The target was molybdenum cofactor biosynthesis protein MoaD, or possibly one domain of it: MKPTSHVTVVRLYASLRELAGEREIDVALPEGTTIRDPLNRLVELRPVLTERLLDQDGNIPRSVNVFVNGRDIRHLSGLDTPVMPNDEVTILPPAAGGGA

The starting binder was a nanobody, numbered here sequentially along its chain: QVQLQESGGGLVQAGGSLRLSCAASGTIVSNVISGWYRQAPGKEREFVAAINSGGTADYADSVKGRFTISRDNAKNTVYLQMNSLKPEDTAVYYCAVLELDSRSGMFRRYWGQGTQVTVSS

Folding the sequences together gives this model.
């Protein structure tokens, strides 16, 4: 059993990109992981992102969208959605304040 | 029950230094992500610095090179050394920890009460 196996690319957009100062973050994950794992790993790597990625209870705020290979995890298995080697995870924060 | 007690805030002249402390109980600081946030009047709370369980630190761009986060595992305490302070660093500084809940698989966040830092010009 390997301790590390694959890199998942997490793409950050809008205010997340500005806050992190990076467009993409490579996350090393063991095989057999779910979307929980890259989210937790992001928080470990860049705690600056925590308030945008997790609420107090560890859930993703409803206004934040998480995609695996272009598909919204809310239409998959949510936090239990599997993440495979070389999958691309995309995180979109709440839309910038435009149409109040 | 995780409890966090900040200390070390106060009034300081621009260019000066302060060291904030966060004494933790109900958790072990070497097993969690520990950090500092701040909130200036009329502004949203913002990230300042954090140190993960492995000892790697992350900083907001606005404080890089001036602030250093560290921890003392024997005292179960997290520190923020703030050097070259500027008036824009004036804020209430909050200690926070993120503890991974193995049952849910997600981080749970705990906050301290805050300590005021005022930097005069």
């Amino acid at each position: 059993m390997k301790p590390t196996s694959h890199v998942t690319v997490v793409r950050l957009y809008a205010s997340l990109r500005e806050l992190a100062g990076e467009r993409e973050i490579d996350v090393a994950l063991p095989e057999g992981t779910t979307i929980r794992d890259p989210l937790n790993r992001l928080v470990e790597l860049r705690p600056v992102l925590t308030e945008r990625l997790l609420d107090q209870d560890g859930n993703i705020p409803r206004s934040v969208n998480v995609f695996v290979n272009g598909r919204d995890i809310r239409h998959l298995s949510g936090l239990d959605t599997p993440v495979m080697p070389n999958d691309e995870v995309t995180i979109l924060p709440p839309a910038a304040g435009g149409g109040a | 029950q995780v409890q966090l007690q900040e200390s070390g805030g106060g009034l300081v002249q621009a260019g000066g230094s302060l060291r904030l402390s966060c004494a933790a109980s109900g958790t072990i600081v070497s097993n969690v992500i520990s950090g500092w946030y701040r909130q200036a009047p009329g502004k949203e709370r913002e990230f300042v610095a954090a140190i993960n369980s492995g000892g790697t630190a992350d900083y907001a761009d606005s404080v890089k090179g001036r602030f250093t986060i560290s921890r003392d595992n024997a005292k179960n305490t997290v520190y923020l050394q703030m050097n070259s302070l500027k008036p824009e660093d004036t804020a209430v500084y909050y200690c926070a920890v993120l503890e991974l809940d193995s049952r849910s698989g997600m981080f749970r966040r705990y906050w301290g009460q805050g300590t005021q830092v005022t930097v005069s010009s």

The site was a largely helical stretch of the target, from Arg36 to Glu51, and the following loop as far as Asn59. The binder met it with framework residues and all three complementarity-determining regions (CDRs). All structures and binding outcomes below were computed, and none was measured experimentally. Each step was compared with the current lead, initially the starting design.

## Step 1: Gly105 and Tyr110

For glycine 105 to leucine with tyrosine 110 to proline, both in CDR3, the predicted verdict was strongly unfavorable. The backbone of Gly105 had hydrogen-bonded to target Asn40, while Tyr110 had no stable contact. The variant could not be placed reliably. Either substitution could have restricted the loop's shape, and neither was kept.

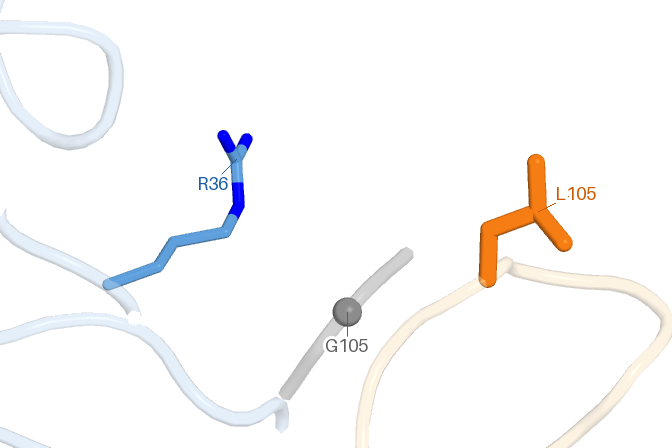
Glycine 105 to leucine, overlaid on the earlier pose near target Arg36, with the old residue gray, the new one orange and the target blue. Throughout, dashed lines are the polar contacts of just the one model drawn; the discussion ignores those that don't recur across predictions.

## Step 2: Ile33 and Ser53

With isoleucine 33 to methionine in CDR1 and serine 53 to histidine in CDR2, modelled binding was weaker than in the current lead. Ile33 had rested against target Val43, Glu44 and Pro47, and Ser53 had grazed Glu44. The longer side chains may have crowded this patch, but the variant's position was too uncertain to tell.

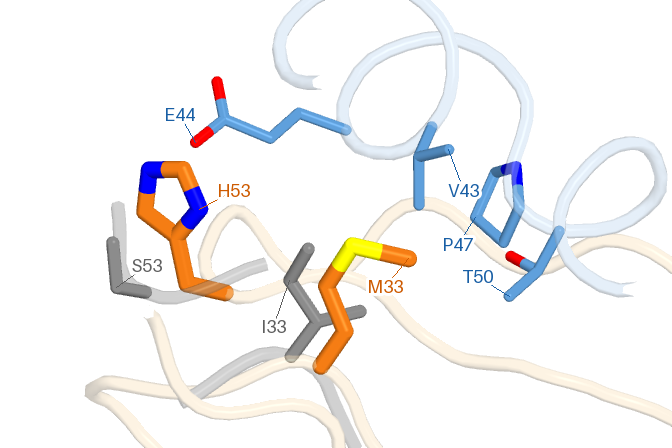
Isoleucine 33 to methionine and serine 53 to histidine, with target Val43, Glu44, Pro47 and Thr50.

## Step 3: Gly105

Mutating glycine 105 to tryptophan undermined the predicted interaction. No dependable binding mode replaced the one in which the glycine backbone bonded to target Asn40. Together with the leucine variant, this suggested that the loop had little room for a side chain here, or needed glycine's flexibility.

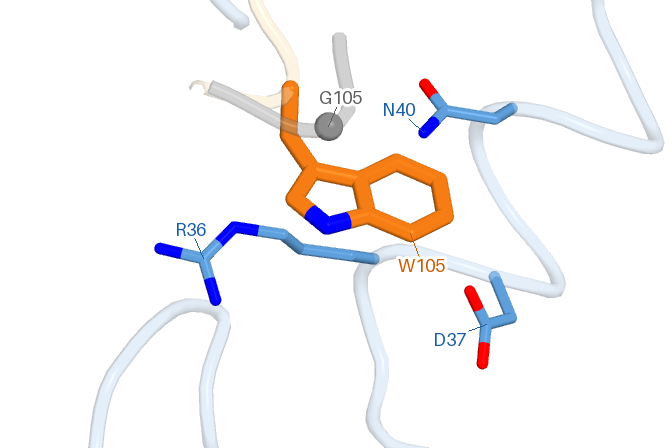
Glycine 105 to tryptophan, with target Arg36, Asp37 and Asn40.

## Step 4: Asp58 and Arg108

For aspartate 58 to tryptophan in CDR2 with arginine 108 to asparagine in CDR3, the predicted outcome was a large loss of affinity. Binder Asp58 had formed a salt bridge with target Arg46 and lain against Pro47, whereas Arg108 only brushed target Gln56. The variant had no convincing placement. Losing the charge pair was a plausible cause, though the mutations were not separated.

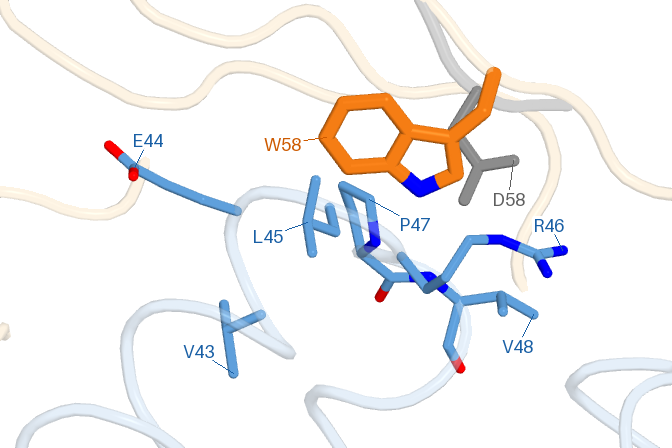
Aspartate 58 to tryptophan, overlaid on the earlier pose beside target Val43 to Val48.

## Step 5: Leu98

The leucine 98 to isoleucine variant showed essentially unchanged predicted binding. Both isomers of this CDR3 residue lay against target Thr50, so either hydrophobic shape apparently served. Binder Phe107 gained a backbone hydrogen bond to target Asn40 and binder Arg109 reached Thr50, without evident benefit. Leucine was retained.

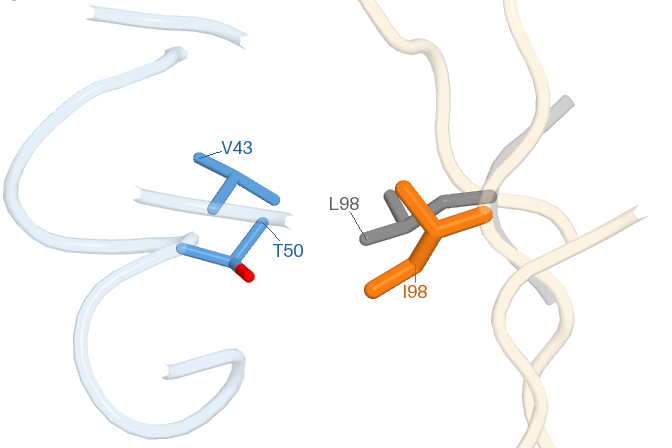
Leucine 98 to isoleucine, with target Val43 and Thr50.

## Step 6: Ile33

Isoleucine 33 to asparagine was a probable improvement in computed binding. Where isoleucine had only packed, the amide hydrogen-bonded to the backbone of target Val43 and Glu44. Binder Asn52 also gained a bond to the backbone of target Leu45 and contact with Pro47, and the Phe107 backbone bonded to target Asn40. Exposed carbonyls near a helix end probably suited a small hydrogen-bond donor. This variant became the current lead.

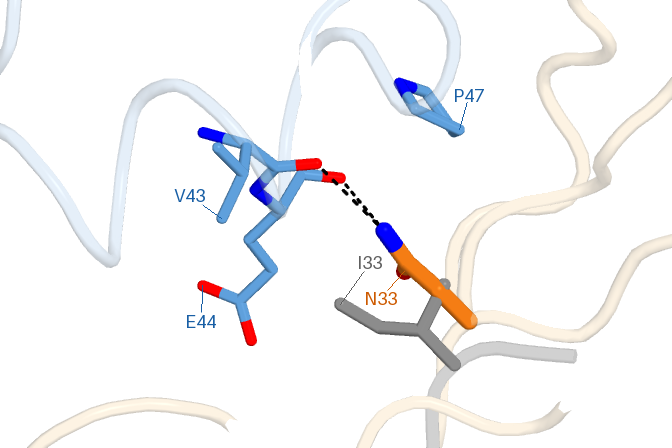
Isoleucine 33 to asparagine, with target Val43, Glu44 and Pro47.

## Step 7: Arg109

For arginine 109 to isoleucine in CDR3, the computed verdict was strongly unfavorable. In the current lead, the arginine had paired with target Glu51, touched Thr50 and hydrogen-bonded to the backbone of Leu54 and Asp55. A short hydrocarbon side chain could supply neither the charge nor the hydrogen bonds, which probably explained why no reliable complex emerged.

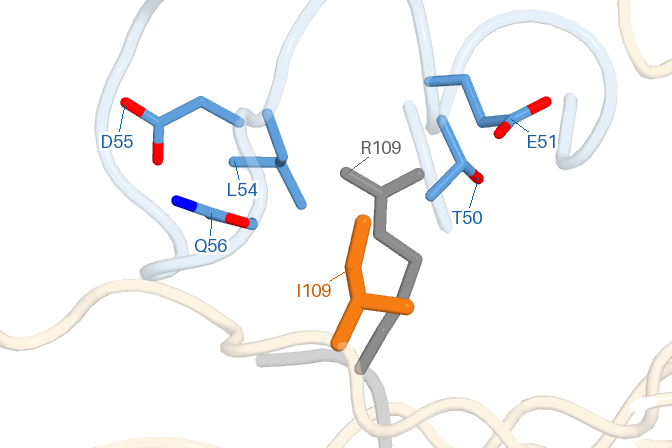
Arginine 109 to isoleucine, with target Thr50, Glu51, Leu54, Asp55 and Gln56.

## Step 8: Ser102

With serine 102 to arginine in CDR3, predicted binding was about as strong as in the current lead. Neither residue made lasting contact with the target, so the added charge apparently found no partner in this setting. The mutation was not carried forward.

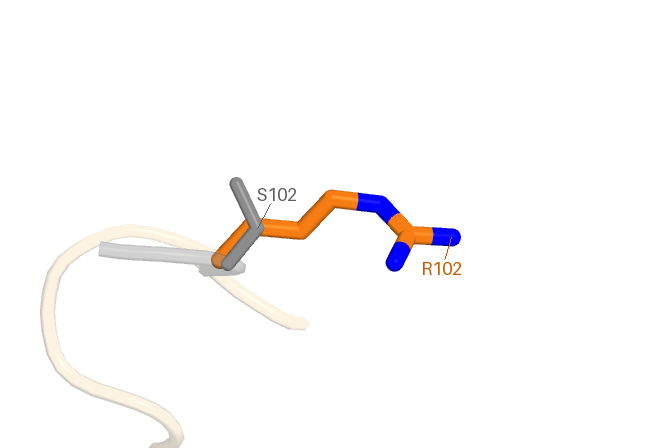
Serine 102 to arginine, with no target residue close enough to be drawn.

## Step 9: Asn52

Mutating asparagine 52 to tyrosine in CDR2 severely undermined the modelled interaction. The asparagine had bonded to the backbone of target Leu45 while lying against Pro47. The variant's placement was uncertain, but a large ring seemed unlikely to fit where a short amide had reached the main chain.

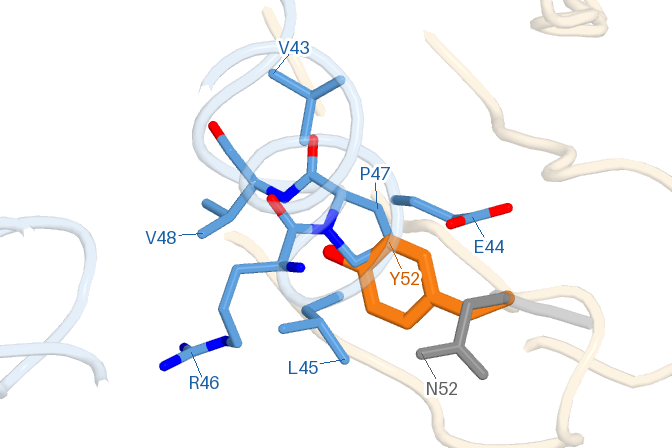
Asparagine 52 to tyrosine, overlaid on the earlier pose beside target Val43 to Val48.

## Step 10: Leu98

For leucine 98 to glycine, the predicted outcome was a large loss of affinity. The leucine had covered target Val43 and Thr50, and without it no trustworthy pose was found. Since isoleucine had been tolerated, the position probably needed hydrophobic bulk, although glycine might also have loosened the base of CDR3.

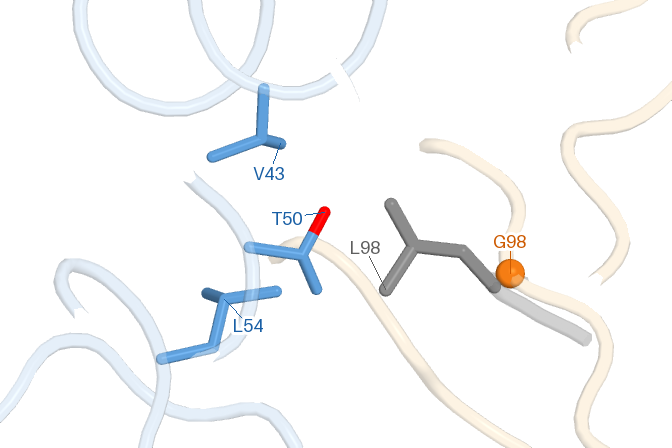
Leucine 98 to glycine, with target Val43, Thr50 and Leu54.

## Step 11: Ala50 and Asp58

The variant combining alanine 50 to valine and aspartate 58 to asparagine, both in CDR2, showed much poorer predicted binding. Both original residues had touched target Pro47, and the aspartate also engaged Arg46 by charge and Val48 through packing and a bond to its backbone. The complex became ill-defined. Crowding by valine, loss of the charge, or both could have been responsible.

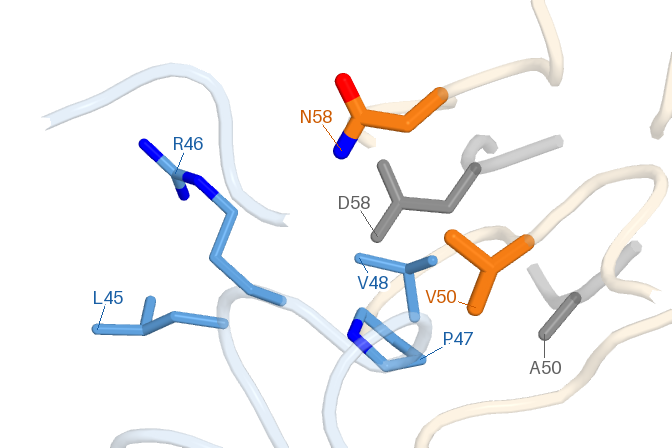
Alanine 50 to valine and aspartate 58 to asparagine, with target Leu45 to Val48.

## Step 12: Met106 and Arg108

Methionine 106 to aspartate with arginine 108 to asparagine, both in CDR3, was a probable impairment of computed binding. Met106 had spread across target Arg36, Asn40, Gly58 and Leu79. Aspartate exchanged this for a salt bridge with Arg36, while Asn108 lost the faint contact with target Gln56. Binder Phe107 gained packing with target Leu54, but backbone bonds from binder Ser104 and Phe107 disappeared, as did contact between binder Leu98 and target Thr50. The new charge pair apparently did not offset the combined changes.

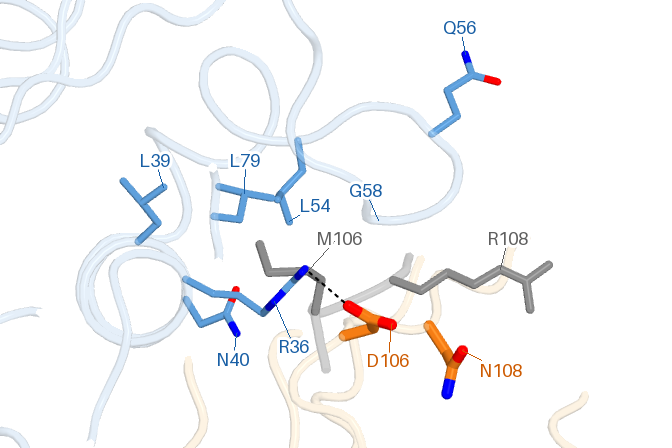
Methionine 106 to aspartate and arginine 108 to asparagine, with target residues including Arg36, Asn40, Gln56 and Leu79.

## Step 13: Met106

For methionine 106 to leucine, the predicted verdict was strongly favorable. Leucine left target Arg36, Asn40 and Leu79 and settled against Gly58 and Asn59. Binder Leu98 and Phe107 both gained packing with target Leu54, and Phe107 formed a backbone-to-backbone hydrogen bond with target Gly58. The same two backbone bonds and Thr50 contact were lost as in the preceding step, so those losses alone were not decisive. A closer fit of CDR3 against the target loop was the likely benefit, and the variant became the current lead.

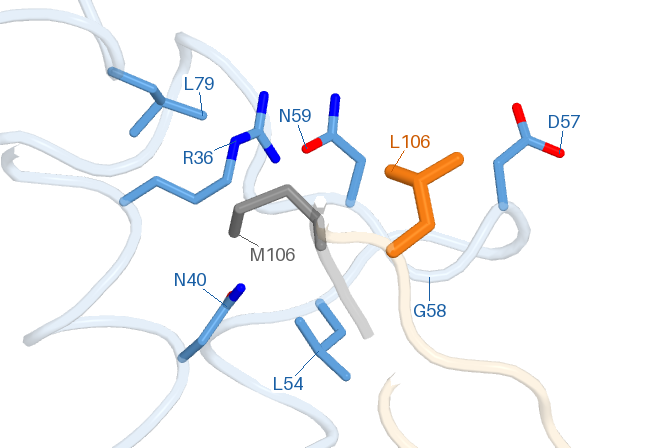
Methionine 106 to leucine, with target residues including Arg36, Leu54, Gly58 and Asn59.

## Step 14: Ser102 and Leu106

With serine 102 to arginine and leucine 106 to tyrosine, modelled binding was stronger than in the current lead. Unlike serine, Arg102 reached the target, forming a salt bridge with Glu44. Tyr106 kept the contacts with target Gly58 and Asn59, where a flat ring could plausibly lie along the backbone, and binder Leu98 regained target Thr50. The gain could not be assigned to either mutation alone, and both were carried forward.

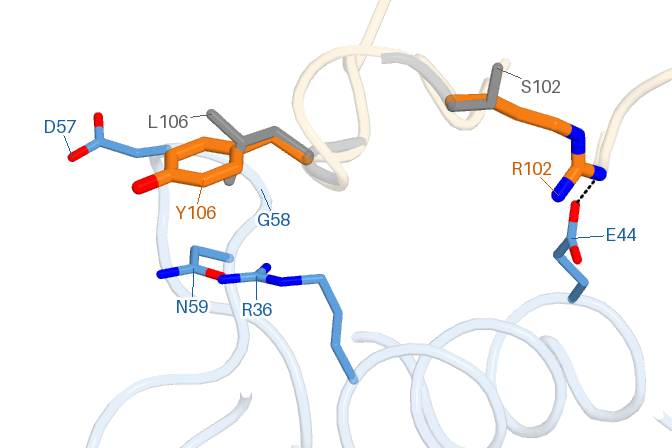
Serine 102 to arginine and leucine 106 to tyrosine, with target Arg36, Glu44, Asp57, Gly58 and Asn59.

## Step 15: Arg102

Mutating arginine 102 to lysine left the predicted interaction essentially undisturbed. Lysine kept the positive charge but made no persistent target contact, suggesting that the salt bridge with target Glu44 contributed little. Arginine remained in the current lead.

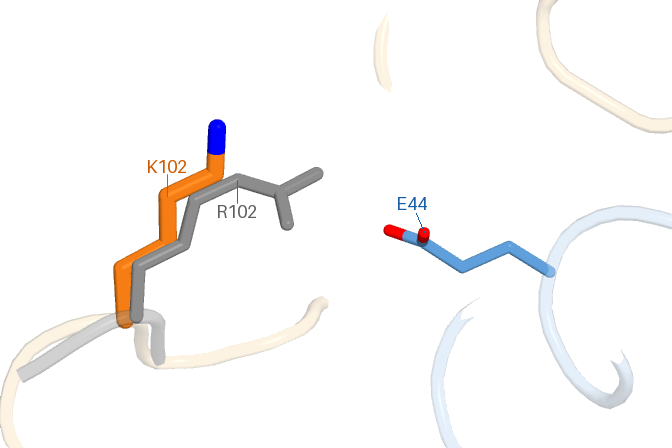
Arginine 102 to lysine, with target Glu44.

## Step 16: Asn52 and Asp58

For asparagine 52 to glutamine with aspartate 58 to isoleucine, the predicted outcome was a large loss of affinity. Glutamine lengthened the amide that had bonded to the backbone of target Leu45, and isoleucine removed the carboxylate that had engaged target Arg46 and the Val48 backbone. With two polar anchors altered and no credible pose, their separate effects were unknown.

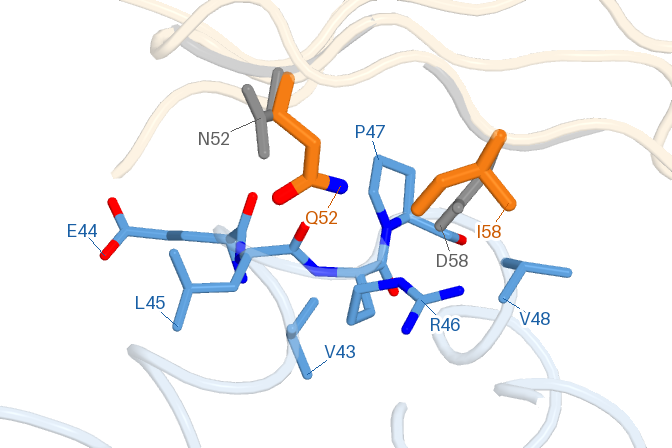
Asparagine 52 to glutamine and aspartate 58 to isoleucine, overlaid on the earlier pose beside target Val43 to Val48.

## Step 17: Asn52 and Phe107

The variant combining asparagine 52 to arginine and phenylalanine 107 to histidine showed much poorer predicted binding and could not be positioned with confidence. Phe107 had lain among target Asn40, Val43, Glu44, Leu54 and Gly58, a partly hydrophobic surface probably less suited to histidine. Arginine, meanwhile, put a long, positive side chain near target Arg46 in place of the amide bonded to Leu45. Either could have been disruptive.

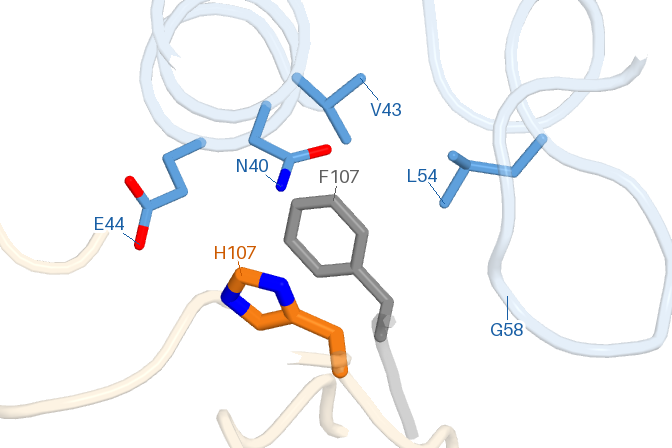
Phenylalanine 107 to histidine, overlaid on the earlier pose with target Asn40, Val43, Glu44, Leu54 and Gly58.

## Step 18: Leu100

Leucine 100 to tyrosine in CDR3 was a probable severe impairment of computed binding. Tyrosine preserved leucine's packing with target Asn40 and Glu44 and added a hydrogen bond to Asn40. However, binder Arg102 came close to the like-charged target Arg41, binder Leu98 left target Thr50, and the Gly105 backbone lost a bond to target Arg36. The larger ring seemed to have displaced the surrounding loop.

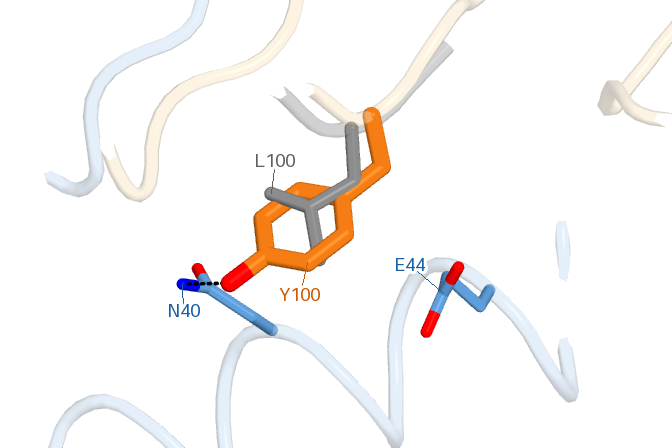
Leucine 100 to tyrosine, with target Asn40 and Glu44.

## Step 19: Arg109

For arginine 109 to isoleucine, now made in the current lead, the predicted verdict was strongly unfavorable. The salt bridge with target Glu51 vanished, and isoleucine merely skimmed target Asp55, Gln56 and Gly58. Binder framework residue Tyr37 also lost its hydrogen bond to Glu51. As in step 7, leaving this carboxylate without its arginine partner appeared costly.

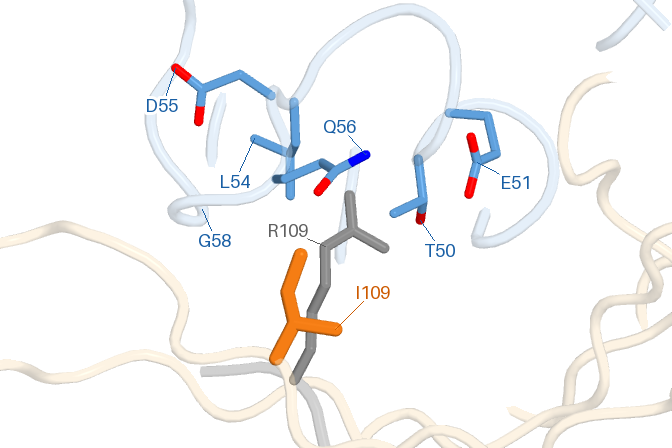
Arginine 109 to isoleucine, with target Thr50, Glu51, Leu54, Asp55, Gln56 and Gly58.

## The resulting design

The best design came from step 14 and differed from the start by isoleucine 33 to asparagine, serine 102 to arginine and methionine 106 to tyrosine. It was predicted to bind far better than the starting nanobody, with a confidently modelled interface.

Its sequence was: QVQLQESGGGLVQAGGSLRLSCAASGTIVSNVNSGWYRQAPGKEREFVAAINSGGTADYADSVKGRFTISRDNAKNTVYLQMNSLKPEDTAVYYCAVLELDRRSGYFRRYWGQGTQVTVSS

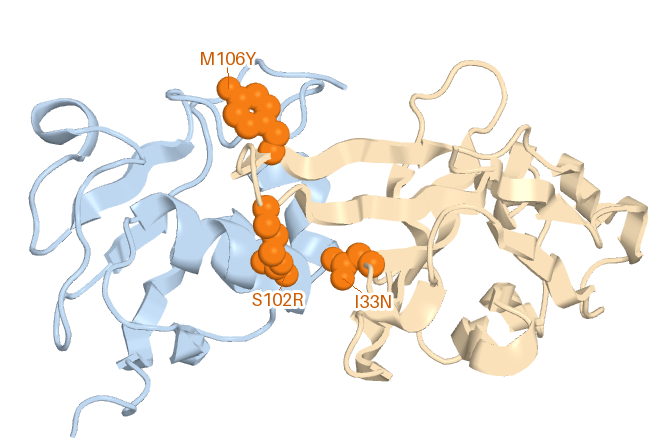
The whole final complex, with the target pale blue, the binder pale orange and the side chains that differ from the start as orange spheres.

## What the target asked of a binder

The predictions favored short polar side chains facing the target backbone from Val43 to Leu45, supplied by binder Asn33 and Asn52. Beside them, binder Phe47 and Ala50 covered target Pro47. They also favored two charge pairs, binder Asp58 with target Arg46 and binder Arg109 with target Glu51, although Asp58 was only ever changed alongside another residue. The salt bridge from binder Arg102 appeared dispensable.

In CDR3, the models favored hydrophobic coverage: leucine or isoleucine at 98 against target Thr50, leucine at 100 against target Asn40 and Glu44, and leucine or tyrosine at 106 against target Gly58 and Asn59. Binder Phe107 bridged the target's helix and loop, and Gly105 let the binder backbone approach closely.

The changes to avoid, on these predictions, were added bulk at binder positions 52, 100 and 105, removal of the side chain at 98, and loss of the charge at 109 or, probably, 58. A new hydrogen bond or salt bridge did not ensure better predicted binding when the surrounding fit suffered.